# Mutating a minibinder against an LprI-like protein

The target is the lysozyme inhibitor LprI-like N-terminal domain-containing protein from Chromobacteriaceae.

Target sequence, which may be one domain of the protein: MRLTPLLLGVLLASPAWSGALDDCEQSKADSPAVAACLQQRHGETSRRLAAQEDKALDAMRKLDAATDGRFHAARELRRARQSYRDYRRQHCDWVEASYASGNGAARARLACEIDLDTQRLADLARHS

Starting binder sequence: KRSEFPDDVDFEKWTLDEIEDYLEKKEYFWDYAGEGEDPEDYPYIYIYKYNGNKKELVGIVYLK

Modelled complex:
Amino acid sequence: MRLTPLLLGVLLASPAWSGALDDCEQSKADSPAVAACLQQRHGETSRRLAAQEDKALDAMRKLDAATDGRFHAARELRRARQSYRDYRRQHCDWVEASYASGNGAARARLACEIDLDTQRLADLARHS
Amino acid sequence: KRSEFPDDVDFEKWTLDEIEDYLEKKEYFWDYAGEGEDPEDYPYIYIYKYNGNKKELVGIVYLK
Repeated sequence: MRLTPLLLGVLLASPAWSGALDDCEQSKADSPAVAACLQQRHGETSRRLAAQEDKALDAMRKLDAATDGRFHAARELRRARQSYRDYRRQHCDWVEASYASGNGAARARLACEIDLDTQRLADLARHS
Repeated sequence: KRSEFPDDVDFEKWTLDEIEDYLEKKEYFWDYAGEGEDPEDYPYIYIYKYNGNKKELVGIVYLK
């Protein structure tokens, strides 16, 4: 009788979140270049999110007009945006603090903001 | 007269939508203050802004 050792080493690696920090670090040679990469992506992501927010708000204003304002869709979208801004601030405050006095706290905060804005951008696009 | 908060703005002739646009663009937070199920009946908006890590009441817009 042969005993075959079954190594069931299935590491369910959660898909690594390939965030803005990791992306910029893989593509750049030094810390100033990483910071510039993050700053550029932060500006681009903010512009894309602002555009998608405007599009969603326009759609909700049209829905409210068609429903005589009974559902307050535009106001509920603005309330959700306020909650998002509040969460984003506090969450990325925590992320920055988690670096304590270490190098890269500012870069980690930028990446946190990009990553959250990217997730919100995708969510708004799904509901447009 | 219709608002009590730090910015020097007169909301007297503004629609609610215009007021909310202004508050959002200025990065204020706000909430409707009133009773009942219909926000159109609410008499005022409370306006908030962060001071450090705390969100503080900084103003009121009177809707009625």

Every structure and outcome described here is a computed prediction, and none comes from measurement.

Trial 1. The binder mutation Trp30→Tyr sits in the first strand, where tryptophan rests against the target's Arg78 and Gln82 and shares a backbone hydrogen bond with Gln82. The modelled interface improves, and this variant becomes the current lead. Tyr30 keeps the Gln82 contacts but leaves Arg78, which now lies against the binder's Glu24. A few contacts elsewhere disappear, including a salt bridge from binder Asp31 to target Arg79. The smaller ring may let its neighbours settle more comfortably.

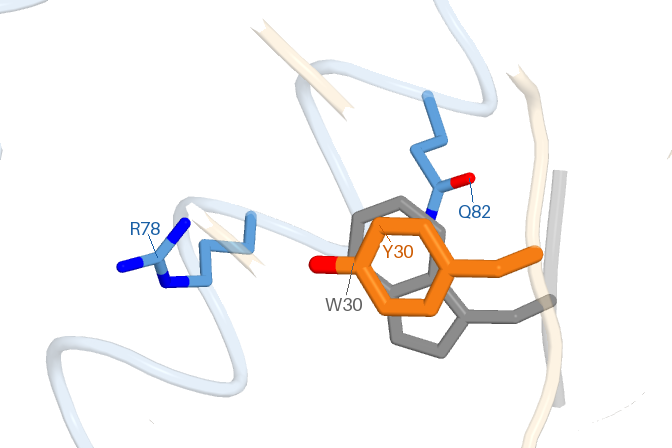
Trp30→Tyr is shown with target Arg78 and Gln82, with the old side chain in gray, the new one in orange and target residues in blue. Throughout, dashed lines are the polar contacts of just the one model drawn; a bond that most other predictions lack is treated as absent in the text.

Trial 2. Phe29→Leu + Tyr50→Phe alters two aromatic residues in the binder's strands. Phe29 lies against the target's Arg85 and Asp86, while Tyr50 hydrogen-bonds to target Asp86 and touches Arg89. The variant is expected to be a much weaker binder than the current lead. It cannot be placed reliably on the target, so its contacts are unknown. Losing a flat ring and a hydroxyl from the same patch may be costly, but this trial cannot separate their effects.

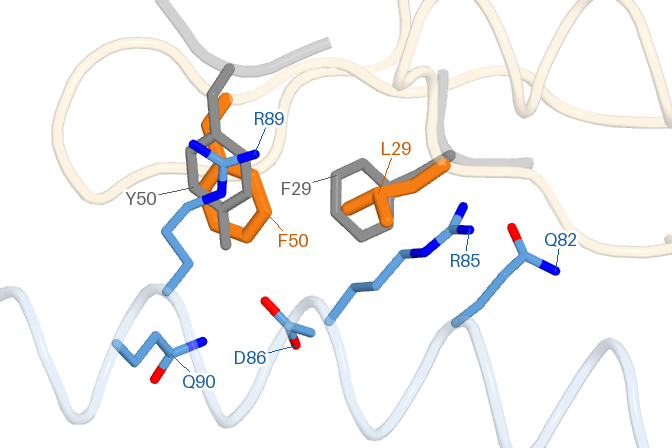
Phe29→Leu + Tyr50→Phe is shown with target Gln82, Arg85, Asp86, Arg89 and Gln90.

Trial 3. Glu20→Asp + Tyr30→Phe shortens an acid in the binder's helix and removes a hydroxyl from its first strand. Glu20 lies along the target's Arg78 and forms a salt bridge with it, and Tyr30 contacts target Gln82. Together the mutations are expected to reduce affinity sharply. No dependable binding arrangement emerges. Shorter reach toward Arg78 and the missing hydroxyl are both possible causes.

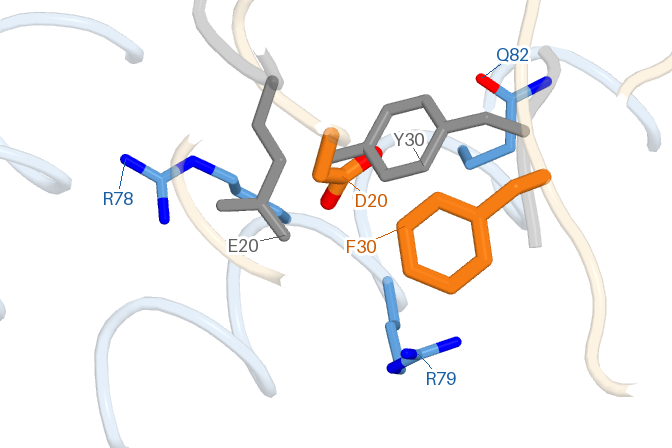
Glu20→Asp + Tyr30→Phe appears beside target Arg78, Arg79 and Gln82.

Trial 4. Glu40→Asp shortens a binder loop residue that touches the target's Arg75 and pairs with its charge. Predicted affinity is essentially unchanged, and the current lead keeps Glu40. Asp40 hydrogen-bonds to target His72 instead. Elsewhere, the binder's Glu24 and Tyr30 gain hydrogen bonds to target Gln82, while its Asp21 loses salt bridges to target Arg61 and Arg78. The gains and losses may roughly cancel.

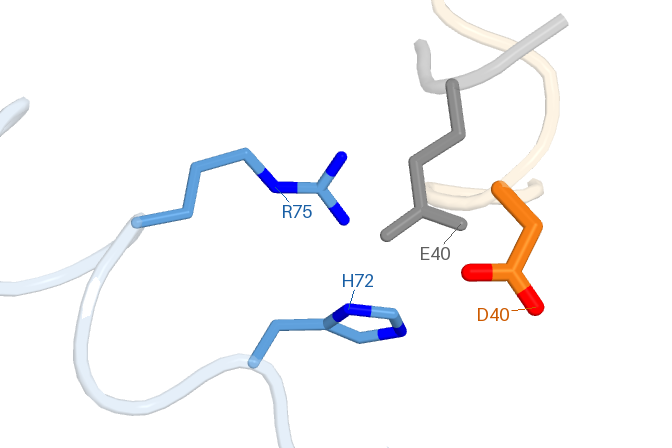
Glu40→Asp is drawn with target His72 and Arg75.

Trial 5. Glu27→Ile changes the loop between the binder's helix and first strand, where glutamate shares a backbone hydrogen bond with the target's Arg85. The modelled interface deteriorates badly, leaving the binder's position uncertain. Even a backbone contact can depend on the side chain. Isoleucine branches close to the main chain and may disfavor the loop's shape, and it also removes a negative charge near an arginine-rich surface.

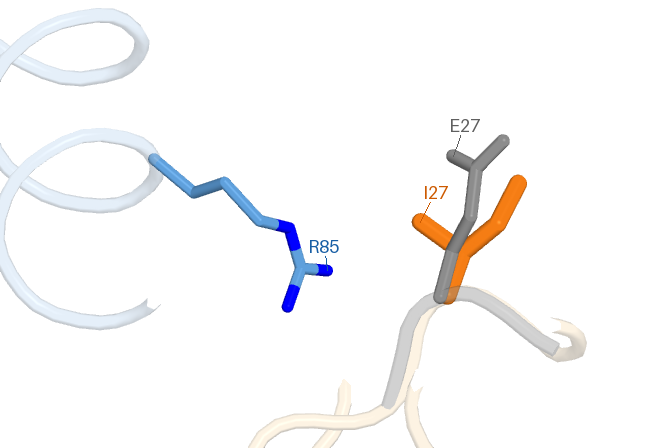
Glu27→Ile is shown near target Arg85, with the variant laid onto the earlier design's pose.

Trial 6. Tyr50→Phe, now on its own, removes the hydroxyl from the binder residue that hydrogen-bonds to target Asp86 and leans on Arg89. This is expected to reduce affinity. The ring still meets Arg89, but the hydrogen bond is gone, as are binder Gly52's backbone bond with Arg89 and binder Lys55's salt bridge with Asp86. The hydroxyl probably helps position this whole region. The larger loss in trial 2 suggests that Phe29→Leu added a cost of its own.

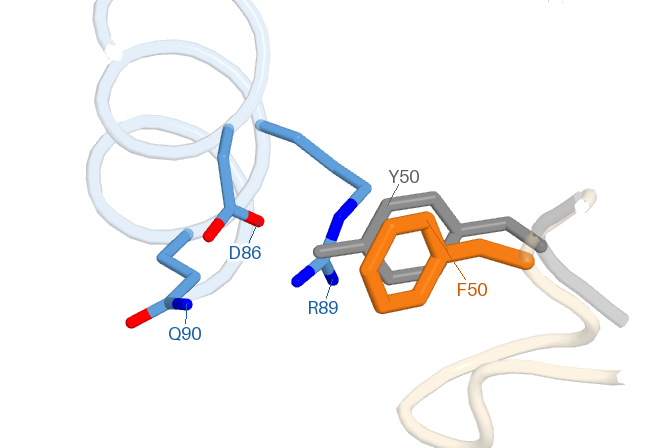
Tyr50→Phe is shown with target Asp86, Arg89 and Gln90.

Trial 7. Glu27→Tyr puts an aromatic ring at the binder loop position that has a backbone hydrogen bond with target Arg85. The result is expected to be a far weaker binder, and the prediction settles on no trustworthy placement. Tyrosine lacks isoleucine's branching next to the backbone, so branching alone cannot explain both results. Loss of the acid, or a bulkier and less polar side chain in this loop, would fit both.

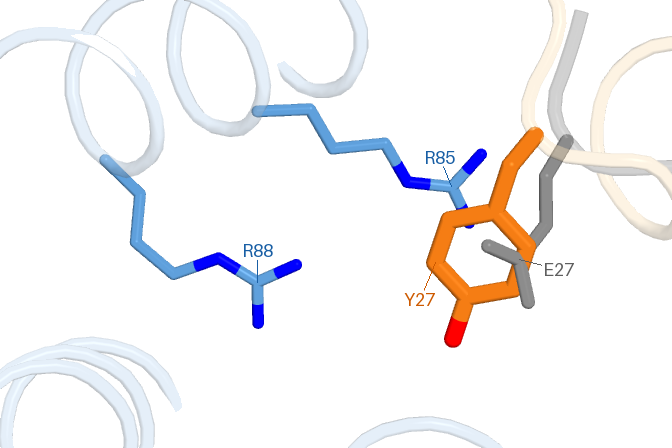
Glu27→Tyr appears with target Arg85 and Arg88.

Trial 8. Tyr30→Glu exchanges the binder ring that rests on target Gln82 for an acid. A large reduction in affinity is expected. With no reliable model of the bound variant, the reason is uncertain, but the position probably needs the broad surface of a ring. Adding negative charge is not automatically helpful, even with the target's Arg78 nearby.

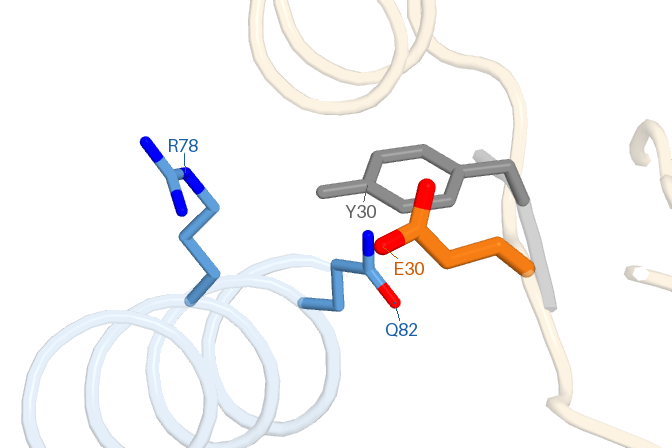
Tyr30→Glu is drawn beside target Arg78 and Gln82.

Trial 9. Tyr30→Phe removes only the hydroxyl from the same binder residue, which touches target Gln82 and shares a backbone hydrogen bond with it. The modelled interface deteriorates. Phe30 preserves those contacts, so they do not explain the result. The extra hydrogen bond that Tyr30 makes in trial 4 hints that its hydroxyl has a polar partner within reach.

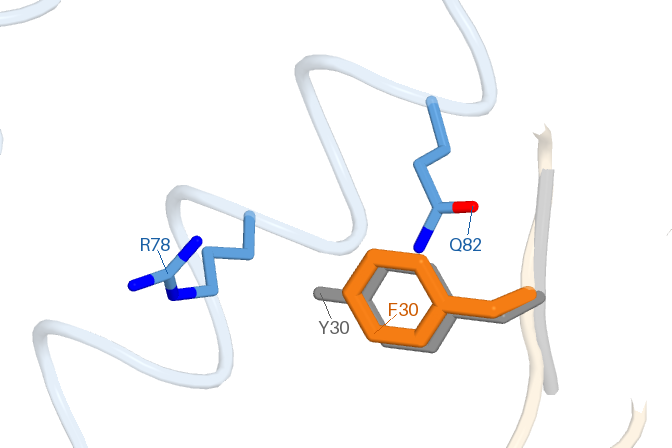
Tyr30→Phe is drawn beside target Arg78 and Gln82.

Trial 10. Gly52→Trp places the largest side chain at a binder loop position where glycine has a backbone hydrogen bond with target Arg89. The variant is expected to bind about as well as the current lead, which retains glycine. Trp52 keeps the backbone bond and adds no steady contact, suggesting that its ring finds little of the target to engage.

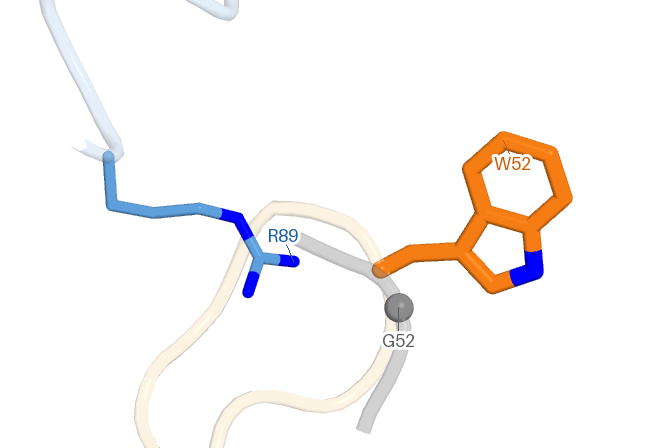
Gly52→Trp is shown with target Arg89.

Trial 11. Glu35→Asn neutralizes a binder loop residue that has no consistent contact with the target. The modelled interface neither improves nor deteriorates appreciably, and the mutation is not kept. Asn35 also lacks a regular partner. Farther away, hydrogen bonds to target Gln82 appear while some salt bridges to target Arg61 and Arg78 vanish. Similar shifts occur in trial 4, so they may reflect alternative arrangements of comparable quality.

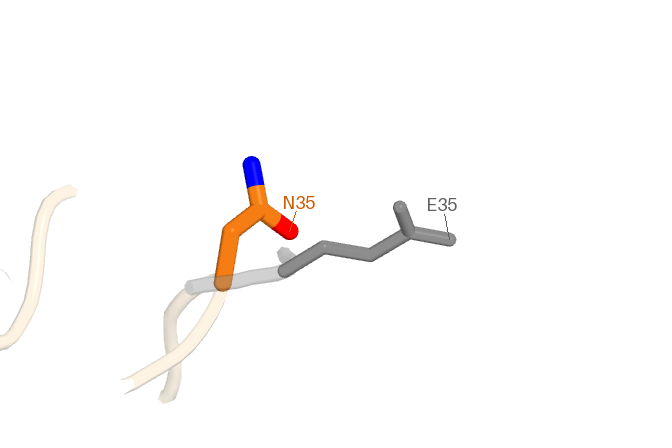
Glu35→Asn is shown with no target residue close enough to be drawn.

Trial 12. Asp21→Tyr + Glu27→Tyr replaces two binder acids with rings. Asp21, in the helix, forms salt bridges with target Arg61 and Arg78, and Glu27 has its backbone bond with target Arg85. The pair is expected to reduce affinity greatly, and no credible bound arrangement is found. Glu27→Tyr alone does the same in trial 7, so little can be learned here about position 21.

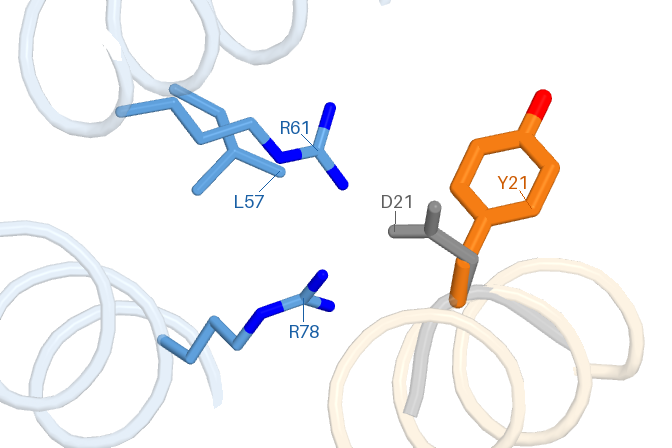
Asp21→Tyr is shown with target Leu57, Arg61 and Arg78, with the variant laid onto the earlier design's pose.

Trial 13. Glu20→Leu + Asn53→Lys changes the binder's helix and a loop. Glu20 lies along target Arg78 and forms a salt bridge with it, whereas Asn53 has no lasting target contact. This variant is expected to be a much stronger binder and becomes the current lead, carrying both mutations along with Tyr30. Leu20 still rests against Arg78, which gains a hydrogen bond from binder Tyr30. The binder's Glu24 leaves Arg78 to engage target Gln82 and Arg85. Leucine may suit the hydrocarbon portion of the arginine and let the polar groups around it rearrange. Lys53 has no steady partner in this model, but neither mutation is tested alone, so the gain belongs to the pair.

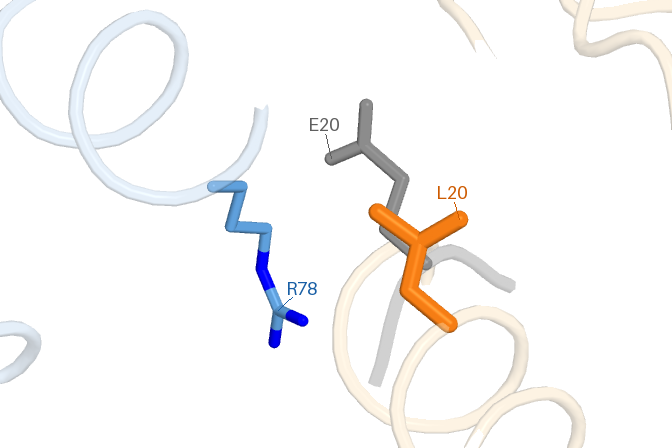
Glu20→Leu is shown with target Arg78.

Trial 14. Gly52→Ala adds a methyl group to the binder loop at its backbone hydrogen bond with target Arg89. The mutation is expected to reduce affinity. That bond survives, but among other shifts the binder's Lys55 loses its close fit against target Asp86, and its Tyr42 leaves target Arg75. Glycine's flexibility may help the loop in this lead. Tryptophan is tolerated here in an earlier one, however, so simple crowding is an unconvincing explanation.

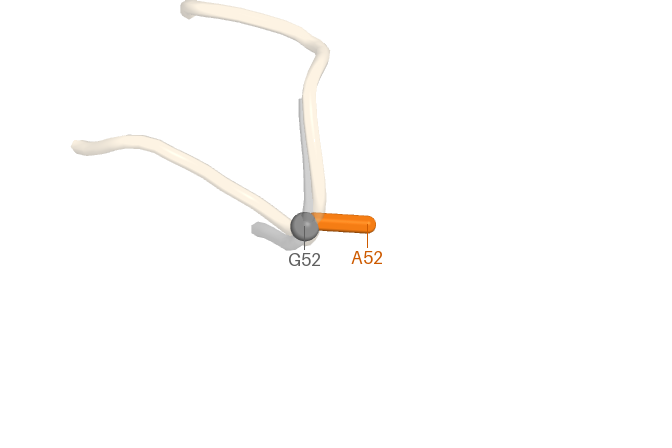
Gly52→Ala is shown with no target residue near enough to be drawn.

Trial 15. Tyr28→Arg introduces a positive charge at a binder loop residue that shares a backbone hydrogen bond with target Arg85. The modelled interface deteriorates markedly. The backbone bond remains, and binder Glu24 even gains a salt bridge with target Arg78, so the contacts do not account for the loss. Repulsion from the target's arginines is plausible, as is loss of a ring that supports the loop.

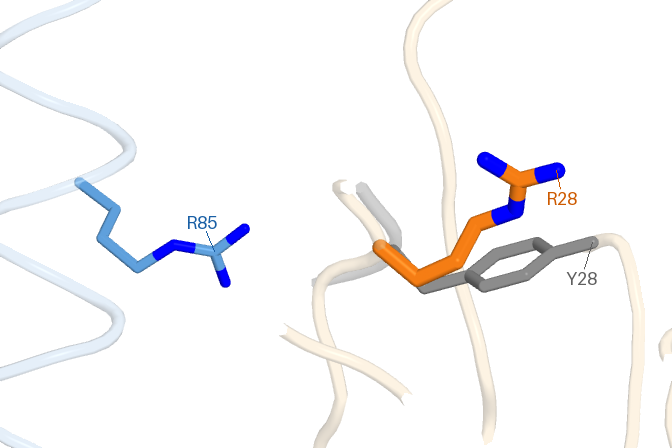
Tyr28→Arg appears next to target Arg85.

Trial 16. Phe29→Tyr adds a hydroxyl to the binder ring lying against target Arg85 and Asp86. The variant is expected to be a weaker binder. Tyr29 touches the same residues, leaving no clear explanation in the contacts. One possibility is that the hydroxyl is partly shielded from water without gaining a hydrogen bond in return.

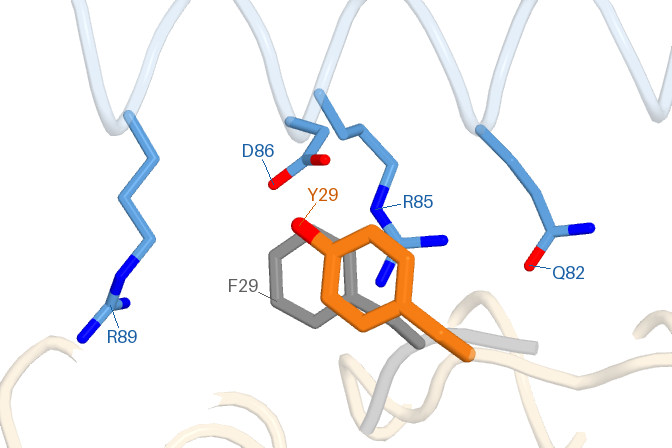
Phe29→Tyr is shown among target Gln82, Arg85, Asp86 and Arg89.

Trial 17. Glu24→Asp shortens a binder helix residue that touches target Arg81 and Arg85, forms a salt bridge with Arg81 and hydrogen-bonds to Gln82. The modelled interface deteriorates. Asp24 keeps those polar links and adds a salt bridge to target Arg78, but it no longer lies snugly against Arg81 and Arg85. Binder Tyr30's hydrogen bond with Gln82 also gives way to a backbone one. Glutamate's extra length apparently supplies a fit that additional charge pairing does not replace.

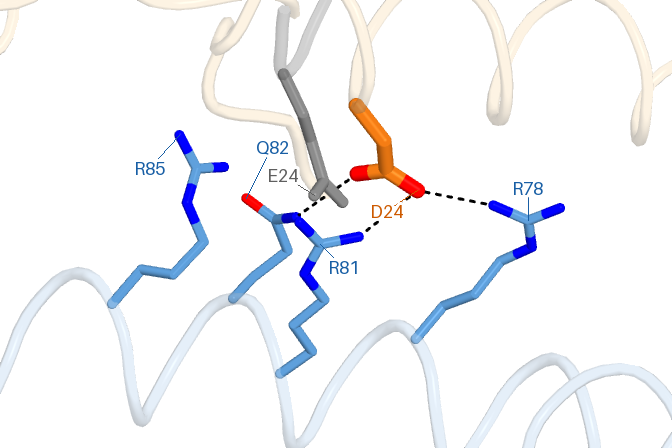
Glu24→Asp is drawn with target Arg78, Arg81, Gln82 and Arg85.

Trial 18. Glu40→Asp returns in a binder that now carries Leu20 and Lys53, and whose Glu40 has a backbone hydrogen bond with target Arg75. Here the mutation is expected to enhance affinity, and it joins the current lead. Asp40 keeps the same bond, so the contacts do not reveal why. The shorter side chain may suit the loop's present arrangement. Comparison with the neutral result in trial 4 suggests that a mutation's value depends on the rest of the sequence.

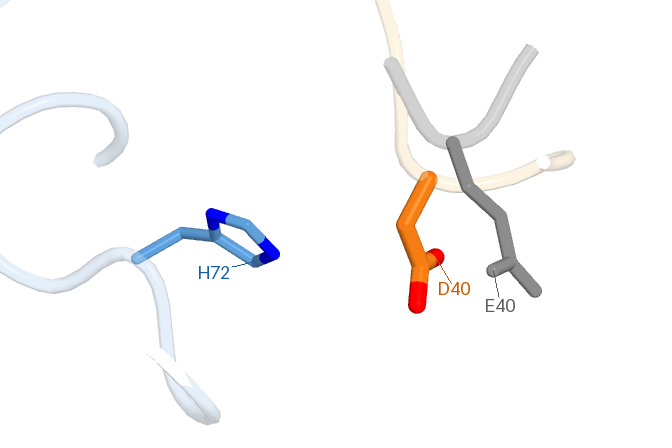
Glu40→Asp is shown with target His72.

Trial 19. Phe29→Arg replaces the binder ring against target Arg85 and Asp86 with a flexible, positive side chain. The variant is expected to be a much weaker binder and is not kept. Arg29 still touches Arg85 and forms a salt bridge with Asp86, but it also approaches the like charge of target Arg88. The binder's Glu24 and Tyr28 lose their contacts with Arg85. Repulsion and disturbed neighbours probably outweigh the new charge pair.

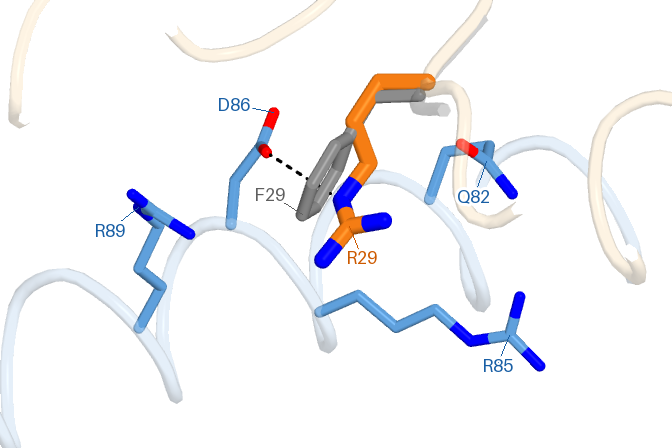
Phe29→Arg is shown among target Gln82, Arg85, Asp86 and Arg89.

The best design overall is the lead from trial 18, carrying Glu20→Leu + Trp30→Tyr + Glu40→Asp + Asn53→Lys. Its interface is predicted with confidence, and it is expected to be a much stronger binder than the starting design.

Final binder sequence: KRSEFPDDVDFEKWTLDEILDYLEKKEYFYDYAGEGEDPDDYPYIYIYKYNGKKKELVGIVYLK

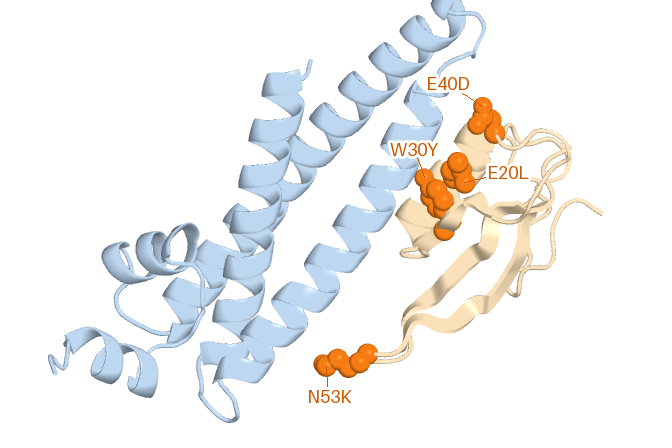
The whole final complex is shown with the target in pale blue, the binder in pale orange and the side chains that differ from the start as orange spheres.

The target presents a helical surface rich in arginine, and the predictions favor a binder that combines well-placed acids with nonpolar contact along those long side chains. In the binder's helix, Asp17 pairs with target Arg61 and Arg78, and Asp21 with Arg78. Leucine at binder position 20 rests on that same arginine and is favored together with Lys53, which touches target Asp93 in the final model. Binder position 24 does better with the reach of glutamate than with aspartate.

In the binder's strands, the predictions favor specific rings. Position 29 prefers phenylalanine against target Arg85 and Asp86. Positions 30 and 50 prefer tyrosine, the former hydrogen-bonding to target Arg78 and Gln82 and the latter to target Asp86 and Gln90. The binder's Tyr32 and Tyr42 rest on target Arg75, and its Lys55 pairs with target Asp86, although no trial varies them. In the binder's loops, the favored residues are Glu27, Tyr28, Asp40 and Gly52, even though Glu27 has no steady target contact in the final model.

The predictions argue against arginine at binder positions 28 and 29, bulky uncharged residues at 27, an acid at 30, a hydroxyl added at 29, and a hydroxyl removed from 30 or 50. They also disfavor gaining a salt bridge at the expense of a close fit against the target's arginines.